Editing a minibinder against a LytR/AlgR family regulator

The target is a LytR/AlgR family response regulator transcription factor from Sphingobacterium thalpophilum, possibly just one domain of it. Its site combines helical stretches, loops and a little strand, and the binder is a 94-residue minibinder with three helices. All structures and binding outcomes here are computed, not measured.

Target sequence: MIRIGTPEAARPFSSARQAGYPGRIFLEKGGRLIKVNVPEITYLRADRDYTWIYTTDSSAYLSNHGIGVLSQRLDPDKFMRVHRSYMVNLEHVQELYRDVRRFYLLVSGEIEIGVGKQYVPMVRELIF

Starting binder sequence: DAALYRAFLQMNIAQLYGLDKAEDKYAGDPEKMRAIERYGDQMVEDLYELPALFRRLRAAVENGDEEEADRLRRQIREKMDEMWEYHQRLLRSL

Predicted starting complex, target first:
């Protein structure tokens, strides 16, 4: 058996280099590509291998990329995974509240999202 | 230090992506699902620890304690490396 030191895998993160995140992206709807301002995205919802992307004007766009892929392409200072099936734009989270068992987020006054167990530690960091 | 925190956030996003894929692939394998669950539990514990280190780093910088700040930066990077290495070992072992 050939013994080599643990190979350093390519890292998807580095404090020495910061990737830019787009402020405007093209999303498909009705056979057309629509330019959407990323700050207007309110939340994303996983649907099997697809992701629904919602905006402030209540439009919904369907992406062929899974939520895990999309989460890597959006600014982590602005977008947070809060559930296996949901990612939120923190600028559109109106309420964070807790009942006996779980944290919940109210996004754009429209949807209440329960925070998944693996996501609680980071959501708690939103509390000052 | 904001760049280091952003790297931490990016690492967590990558970890969640890897876990999503592993859970999808091995949903019918109880032994592998248990291994994935154990890793997820460890990840949760690490996610409570790392933000606390970042809070201490911010305090050290605010107080002008550059020796403590440098020590905390190293500690954070080492912890992140350990977390990422463990994540990669889990995925390779499945």
């Amino acid at each position: 058996m050939i013994r080599i030191g643990t190979p350093e895998a390519a890292r998807p993160f580095s404090s020495a280099r910061q990737a830019g995140y787009p402020g405007r992206i093209f999303l498909e709807k009705g056979g057309r590509l629509i330019k959407v301002n990323v700050p207007e995205i309110t939340y994303l919802r996983a649907d099997r291998d697809y992701t629904w992307i919602y905006t402030t004007d209540s439009s919904a766009y369907l992406s062929n990329h899974g939520i895990g892929v999309l989460s890597q392409r959006l600014d982590p200072d602005k977008f947070m995974r809060v559930h296996r099936s949901y990612m939120v734009n923190l600028e559109h989270v109106q309420e964070l509240y807790r009942d006996v068992r779980r944290f919940y987020l109210l996004v754009s006054g429209e949807i209440e999202i329960g925070v998944g167990k693996q996501y609680v530690p980071m959501v708690r960091e939103l509390i000052f | 230090d904001a760049a280091l925190y952003r790297a931490f956030l990016q690492m967590n996003i990558a970890q969640l992506y890897g876990l999503d894929k592993a859970e999808d692939k091995y949903a019918g394998d109880p032994e592998k699902m248990r291994a994935i669950e154990r890793y997820g539990d460890q990840m949760v514990e690490d996610l409570y620890e790392l933000p606390a280190l970042f809070r201490r780093l911010r305090a050290a910088v605010e107080n002008g304690d550059e020796e403590e700040a440098d020590r905390l930066r190293r500690q954070i990077r080492e912890k992140m490396d350990e977390m990422w290495e463990y994540h990669q070992r889990l995925l390779r072992s499945l």

Every edit is made to the binder. Each variant is built on and compared with the incumbent, the best design so far, which at first is the starting binder.

Problem. Would the F8V/Y48F variant be expected to outcompete the incumbent for the target?

Solution. No, it is predicted to lose heavily. Binder Phe8, in helix 1, rests against target Met122, and binder Tyr48, in helix 2, against target Pro121. The edits remove one side chain's ring and the other's hydroxyl, and the variant cannot be placed reliably on the target. Either change could be responsible.

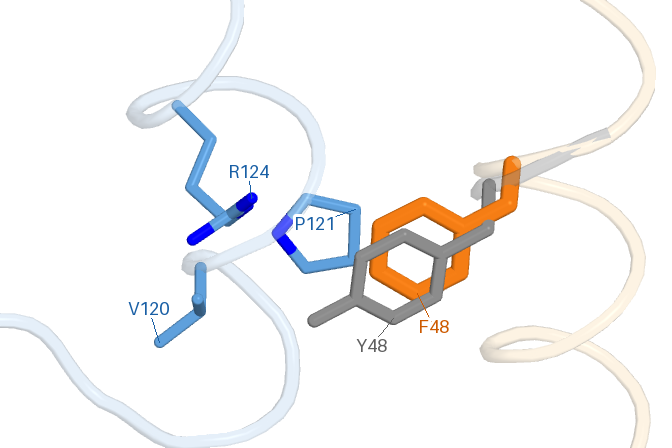
Y48F is overlaid on the incumbent's pose near target Val120, Pro121 and Arg124, with the old side chain gray, the new one orange and target residues blue. The close-ups each come from a single predicted structure, whose polar contacts are dashed; the text counts only contacts that most of the models share.

Problem. Where does the Y48W variant stand against the incumbent in predicted binding?

Solution. Behind it. Binder Trp48 keeps the tyrosine's contact with target Pro121 and also reaches target Arg124. The contacts do not explain the decline, but they show that touching more of the target need not help.

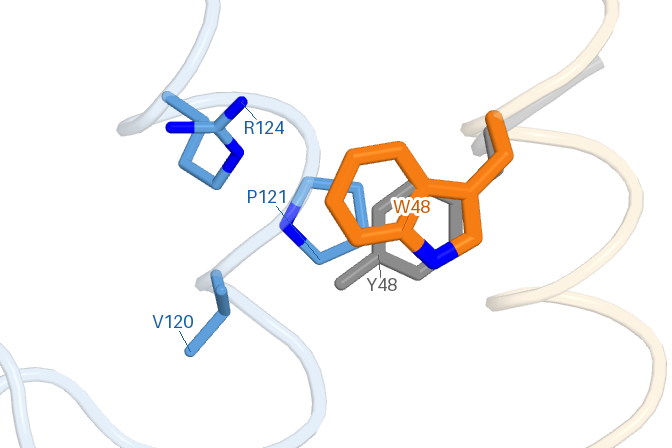
Y48W is shown with target Val120, Pro121 and Arg124.

Problem. Is the Q10F variant predicted to be affinity-enhancing, affinity-reducing or neutral?

Solution. Strongly affinity-reducing in the model. Binder Gln10, in helix 1, lies against target Phe13 and hydrogen-bonds to target Tyr21. Phenylalanine is bulkier and cannot make that bond, which may be why no dependable binding arrangement emerges.

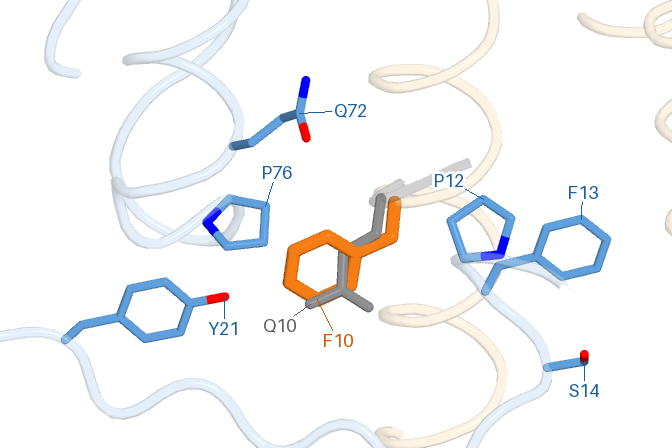
Q10F is shown among target Pro12, Phe13, Ser14, Tyr21, Gln72 and Pro76.

Problem. Should the R77H/E85Q variant outcompete the incumbent?

Solution. Plausibly not; they look evenly matched in the prediction. Binder Arg77 and Glu85, in helix 3, have no lasting partner on the target. The new His77 only grazes target Ile2, Gln85 stays free, and binder Ala7 slips off target Phe13. The edits probably lie too far toward the margins to matter, and neither is kept.

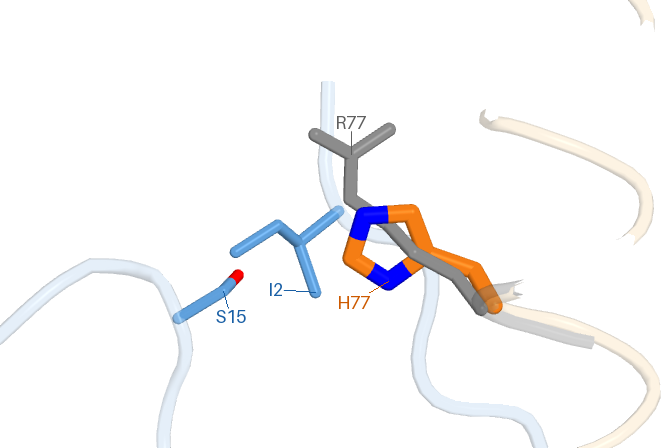
R77H is shown with target Ile2 and Ser15.

Problem. Where does the model place the D41K variant relative to the incumbent?

Solution. Far behind, with no trustworthy placement on the target. Binder Asp41, in helix 2, forms a salt bridge with target Lys117. Lysine removes that pairing and would set two positive charges side by side, a likely cause of the loss.

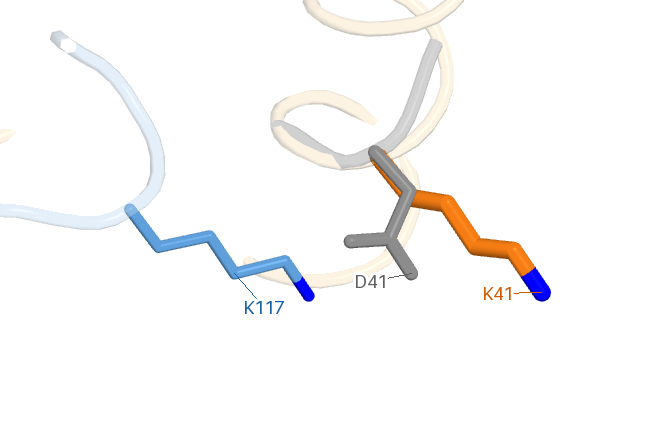
D41K is overlaid on the incumbent's pose beside target Lys117.

Problem. Classify the F8W variant by its predicted effect on affinity.

Solution. Sharply affinity-reducing, as modelled. Binder Phe8 meets target Met122, and aromatic rings generally suit methionine's flexible, sulfur-bearing side chain. Tryptophan is aromatic too, yet it leaves the complex uncertain. This lone edit suggests that the position cares about shape as well as hydrophobicity.

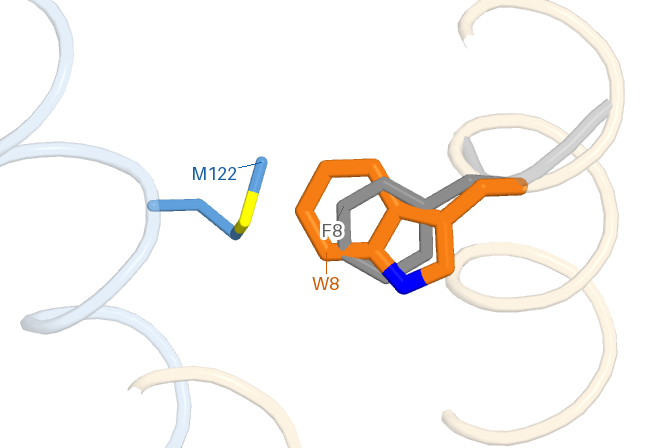
F8W is overlaid on the incumbent's pose beside target Met122.

Problem. Is the F8E/A14V variant likely to outcompete the incumbent?

Solution. No, it is predicted to lose badly, with its position on the target unresolved. Glutamate puts a charge where binder Phe8 offered target Met122 a nonpolar face. Valine adds branched bulk where binder Ala14, also in helix 1, sits against target Pro12. The effects cannot be separated, though every replacement of Phe8 has accompanied a large loss.

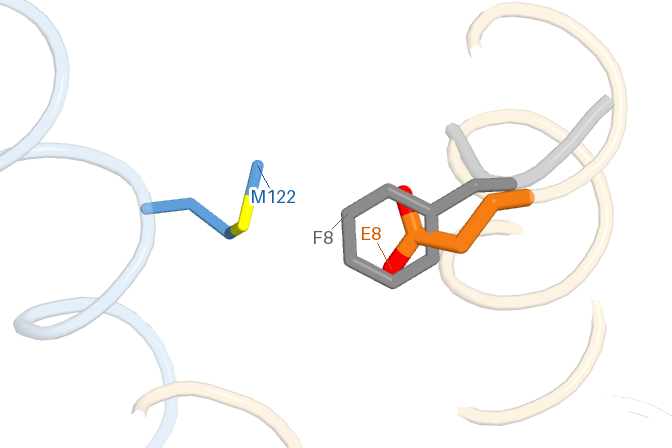
F8E is overlaid on the incumbent's pose next to target Met122.

Problem. Where does the G40P/D81A variant stand in computed binding?

Solution. A long way behind the incumbent, and without a credible docked structure. Binder Gly40 just brushes target Gln118, and a proline there could disrupt helix 2. Binder Asp81, in helix 3, has a salt bridge to target Arg11 that alanine cannot make. The pair does not reveal which matters more.

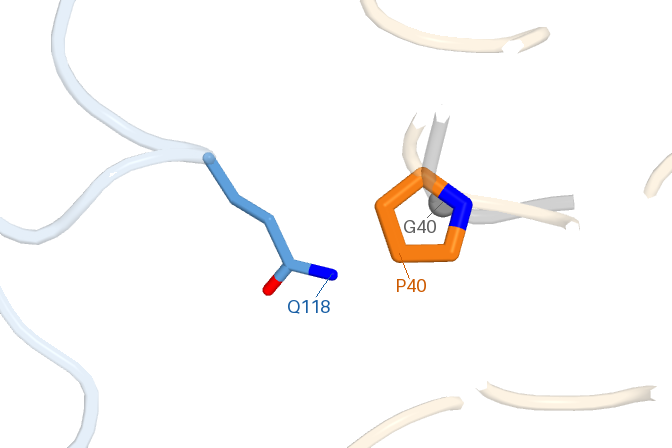
G40P is overlaid on the incumbent's pose near target Gln118.

Problem. Would you expect the Y5R/R6W variant to enhance affinity, reduce it or leave it unchanged?

Solution. A large reduction is predicted. Early in helix 1, binder Tyr5 skims target Met122, while binder Arg6 hydrogen-bonds to target Gln18 and pairs with target Asp77. The variant has no convincing binding position. Losing Arg6's polar contacts is a reasonable suspect, but the new charge at position 5 could also contribute.

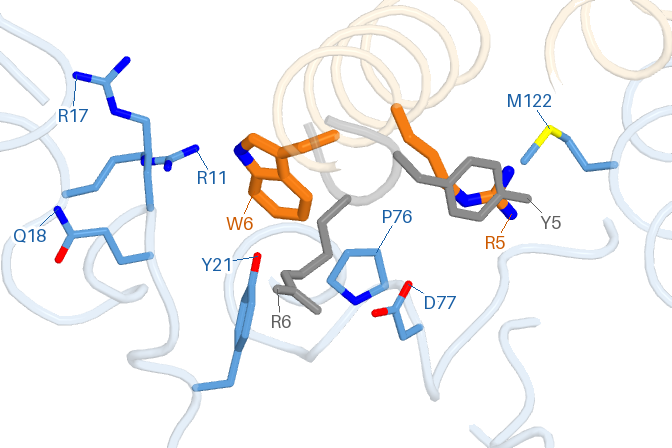
Y5R/R6W is shown with nearby target residues, including Gln18, Tyr21, Asp77 and Met122.

Problem. Would the V44Q variant be expected to beat the incumbent to the target?

Solution. No, plausibly it would lose by a wide margin, and the model cannot settle on a complex. Binder Val44, in helix 2, lies against target Gln118. Although that partner is polar, the position appears to suit a compact nonpolar group better than a longer, flexible amide.

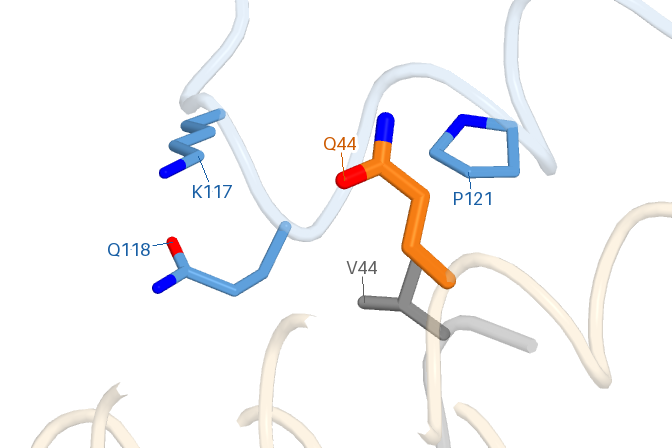
V44Q is shown with target Lys117, Gln118 and Pro121.

Problem. Where does the P51F variant stand relative to the incumbent in predicted binding?

Solution. Far ahead. Binder Pro51, in helix 2, touches only target Glu125, whereas Phe51 spreads across target Pro121, Met122 and Glu125. Binder Leu9 also gains target Met122 and binder Val44 gains target Pro121, though binder Ala7 loses target Phe13. The ring probably covers a nonpolar patch that proline left open, and removing proline may steady the helix. This variant becomes the incumbent.

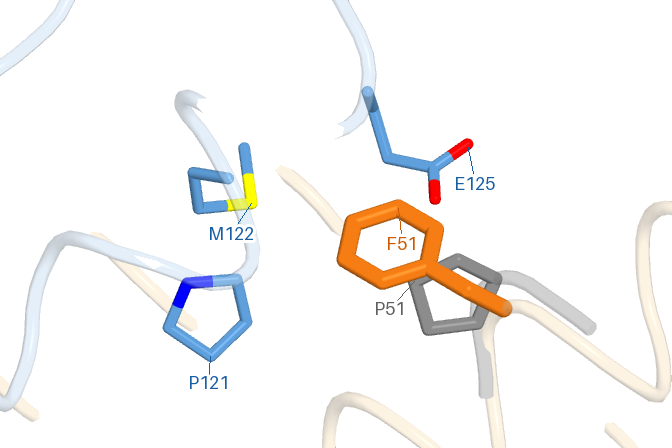
P51F is shown with target Pro121, Met122 and Glu125.

Problem. Classify the L19E/D24E variant as affinity-enhancing, affinity-reducing or neutral in the model.

Solution. Predicted to be strongly affinity-reducing. In helix 1, binder Leu19 lightly touches target Arg84, and binder Asp24 forms a salt bridge with it. Glutamates seem a natural match for arginine, yet no reliable complex results. Perhaps Leu19 supports the binder's own fold, or the longer acid at position 24 fits poorly; the contacts cannot say.

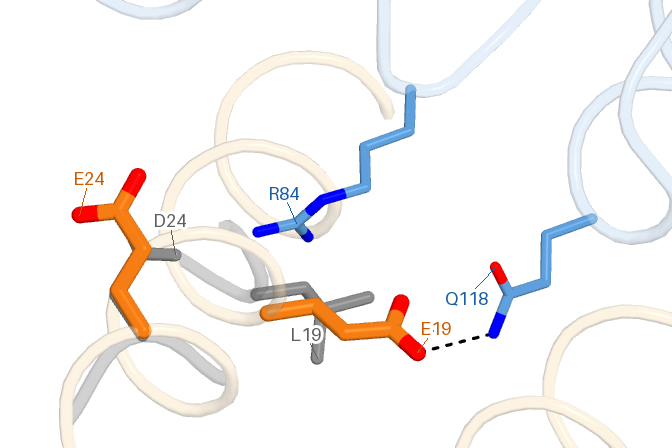
L19E/D24E is shown with target Arg84 and Gln118.

Problem. Should the D20E/F51W variant outcompete the incumbent for the target?

Solution. No, the prediction has it losing heavily, with its placement in doubt. Binder Asp20, in helix 1, bridges target Arg81 and Arg84, while binder Phe51 covers target Pro121, Met122 and Glu125. Both edits keep the chemical class but add size, so either may upset a close fit.

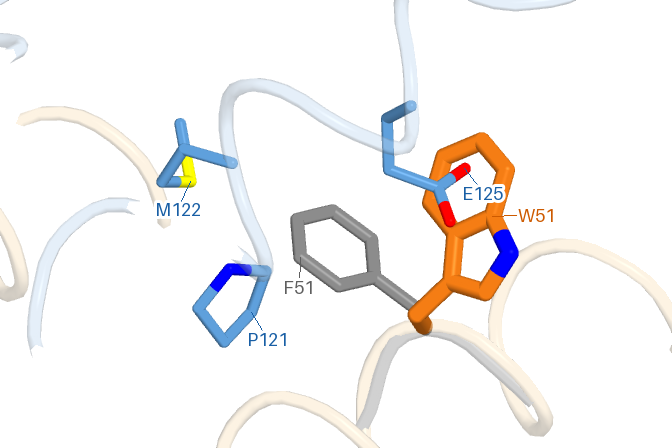
F51W is overlaid on the incumbent's pose with target Pro121, Met122 and Glu125.

Problem. Where does the model put the D81E variant relative to the incumbent?

Solution. About level, so the incumbent stays. Binder Asp81 pairs with target Arg11, but the longer Glu81 finds no consistent partner, and binder Ala7 loses touch with target Ser14. The salt bridge therefore seems dispensable. That hints that proline was the greater problem in G40P/D81A, although alanine is never tested alone.

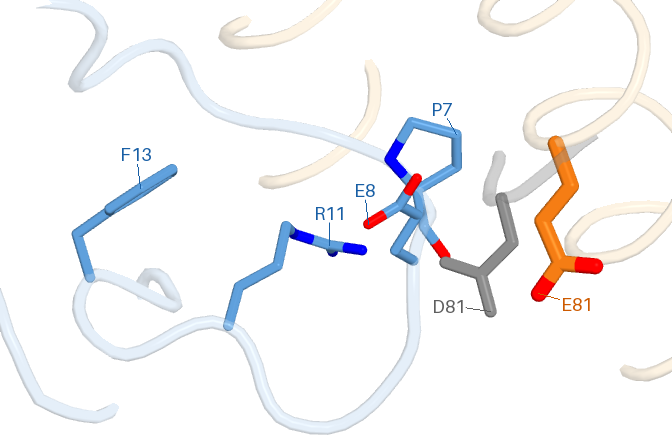
D81E is shown with target Pro7, Glu8, Arg11 and Phe13.

Problem. Is the L47W variant computed to be affinity-enhancing, affinity-reducing or neutral?

Solution. Markedly affinity-reducing, by prediction. In helix 2, binder Trp47 meets target Pro121 just as leucine does. Elsewhere, binder Arg6 and Ala7 gain target Tyr21 and Phe13, but binder Phe8 and Leu16 lose target Met122 and Arg81. The large ring may shift how helix 1 sits, at the expense of more useful contacts.

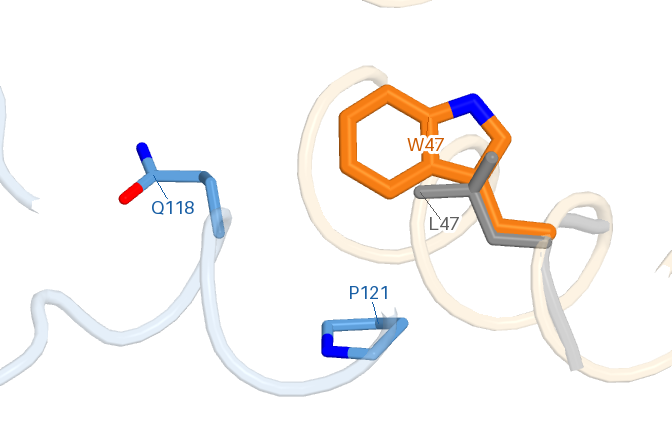
L47W is shown with target Gln118 and Pro121.

Problem. Would the I13F/L16I variant be expected to outcompete the incumbent?

Solution. No, it is modelled as much weaker. In helix 1, binder Phe13 keeps isoleucine's contacts with target Ser71 and Pro76 but trades target Gln72 for Met87. Binder Ile16, like leucine, meets target Arg81 and Tyr119. Binder Tyr17 and Glu23 gain packing, while binder Ala7, Leu9 and Met43 lose target Ser14, Met122 and Gln118, respectively. Extra bulk at position 13 or altered branching at 16 may unseat the binder.

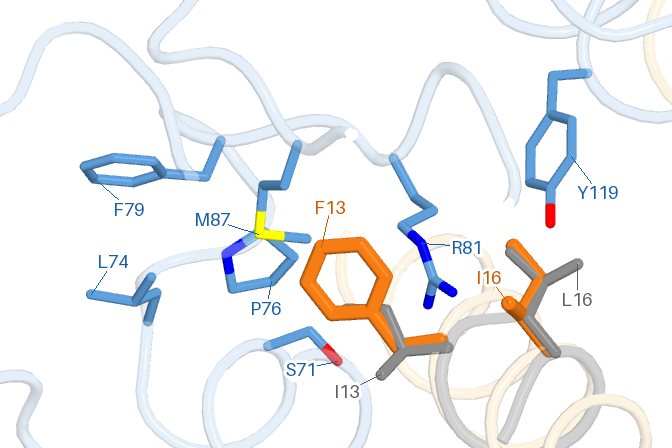
I13F/L16I is shown with nearby target residues, including Ser71, Pro76, Arg81, Met87 and Tyr119.

Problem. Where does the A3E/R92H variant stand in predicted binding?

Solution. Roughly level with the incumbent, and it is not carried forward. Binder Ala3, at the start of helix 1, brushes target Ser14 and Ser15, and glutamate brushes only Ser15. Binder position 92, ending helix 3, has no regular partner with either side chain. Binder Ala7 loses target Ser14, but these peripheral changes appear to cost little.

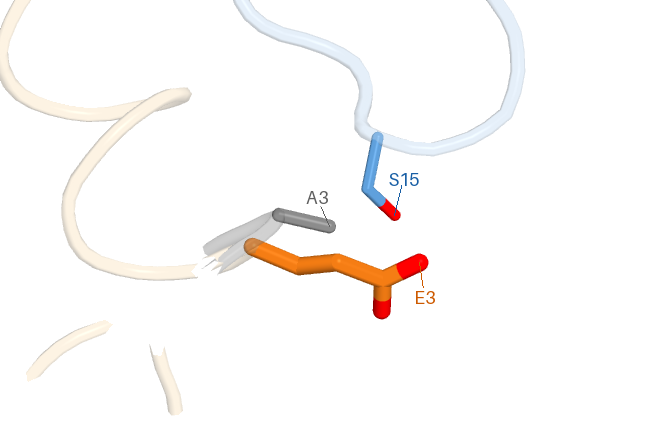
A3E is shown beside target Ser15.

Problem. Classify the I13V/G40K variant by its expected effect on affinity.

Solution. Affinity-enhancing in the prediction, and it becomes the incumbent. The smaller binder Val13 keeps target Ser71 and Gln72 but releases Pro76. Binder Lys40 lies along target Lys117 and Gln118, where glycine hardly reached Gln118. Binder Glu37 gains a salt bridge to target Lys117 and binder Arg6 meets target Tyr21, while binder Val44 leaves target Gln118. Valine may ease crowding, and lysine may add packing and stabilize helix 2, but neither can be credited alone.

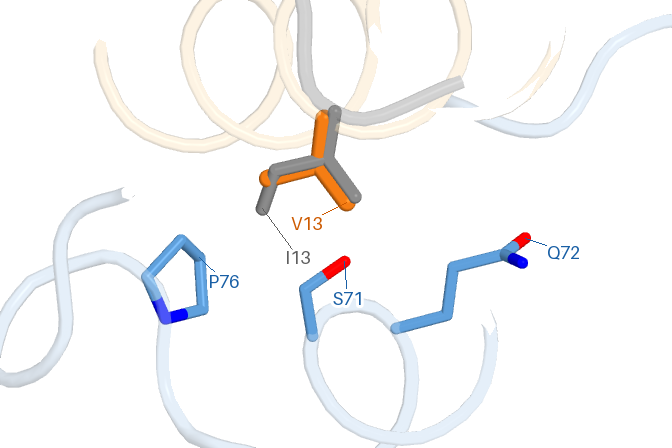
I13V is shown with target Ser71, Gln72 and Pro76.

Problem. Is the L16Q/Y48D variant likely to outcompete the incumbent?

Solution. No, a heavy loss is predicted. Binder Gln16 adds a hydrogen bond to target Tyr119 but gives up leucine's contact with target Arg81. Binder Asp48 makes a salt bridge to target Arg124 but abandons tyrosine's packing against it and target Pro121. Despite some gains nearby, binder Arg6 and Gln10 both lose target Tyr21, and binder Lys40 loses target Lys117. The new polar pairings apparently fail to repay the lost packing, though each edit's share is unknown.

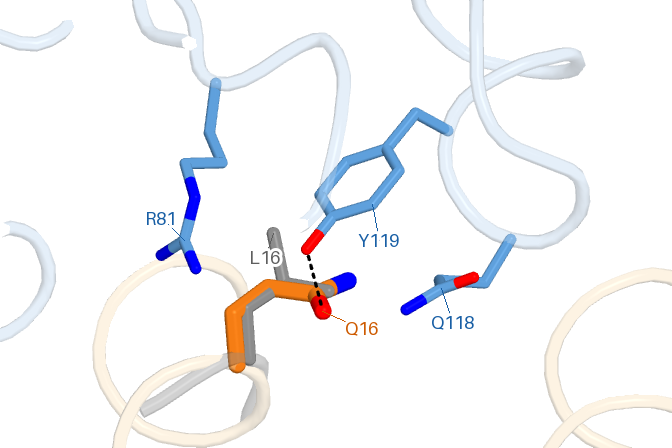
L16Q is shown with target Arg81, Gln118 and Tyr119.

The best design overall carries I13V/G40K/P51F. It is predicted to bind far better than the starting binder, and its interface is modelled with confidence.

Final binder sequence: DAALYRAFLQMNVAQLYGLDKAEDKYAGDPEKMRAIERYKDQMVEDLYELFALFRRLRAAVENGDEEEADRLRRQIREKMDEMWEYHQRLLRSL

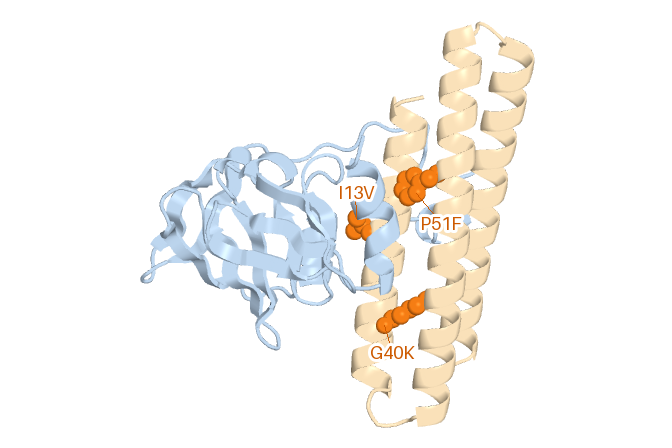
The final complex is shown with the target pale blue, the binder pale orange and the side chains that differ from the start as orange spheres.

The predictions favor well-fitted nonpolar cover over target Pro121 and Met122. Phenylalanine at binder position 51 is the clearest gain, alongside binder Phe8, Val44, Leu47 and Tyr48. They also favor binder Val13 together with Lys40, facing target Ser71 and Gln72 and target Lys117 and Gln118, respectively. Binder Leu16 against target Arg81 and Tyr119 looks worth keeping, though it is only changed in pairs.

Around this packing, the predictions favor a hydrogen-bonding glutamine at binder position 10 for target Tyr21 and an acid at binder position 41 for target Lys117. On less direct evidence, they support keeping binder Arg6 near target Asp77, and binder Asp20 and Asp24 by target Arg81 and Arg84. Binder positions 3, 77, 81, 85 and 92 tolerate some change. They disfavor tryptophan at binder positions 8, 47 and 48, glutamine at 44, phenylalanine at 10, charge reversal at 41 and probably proline within helix 2.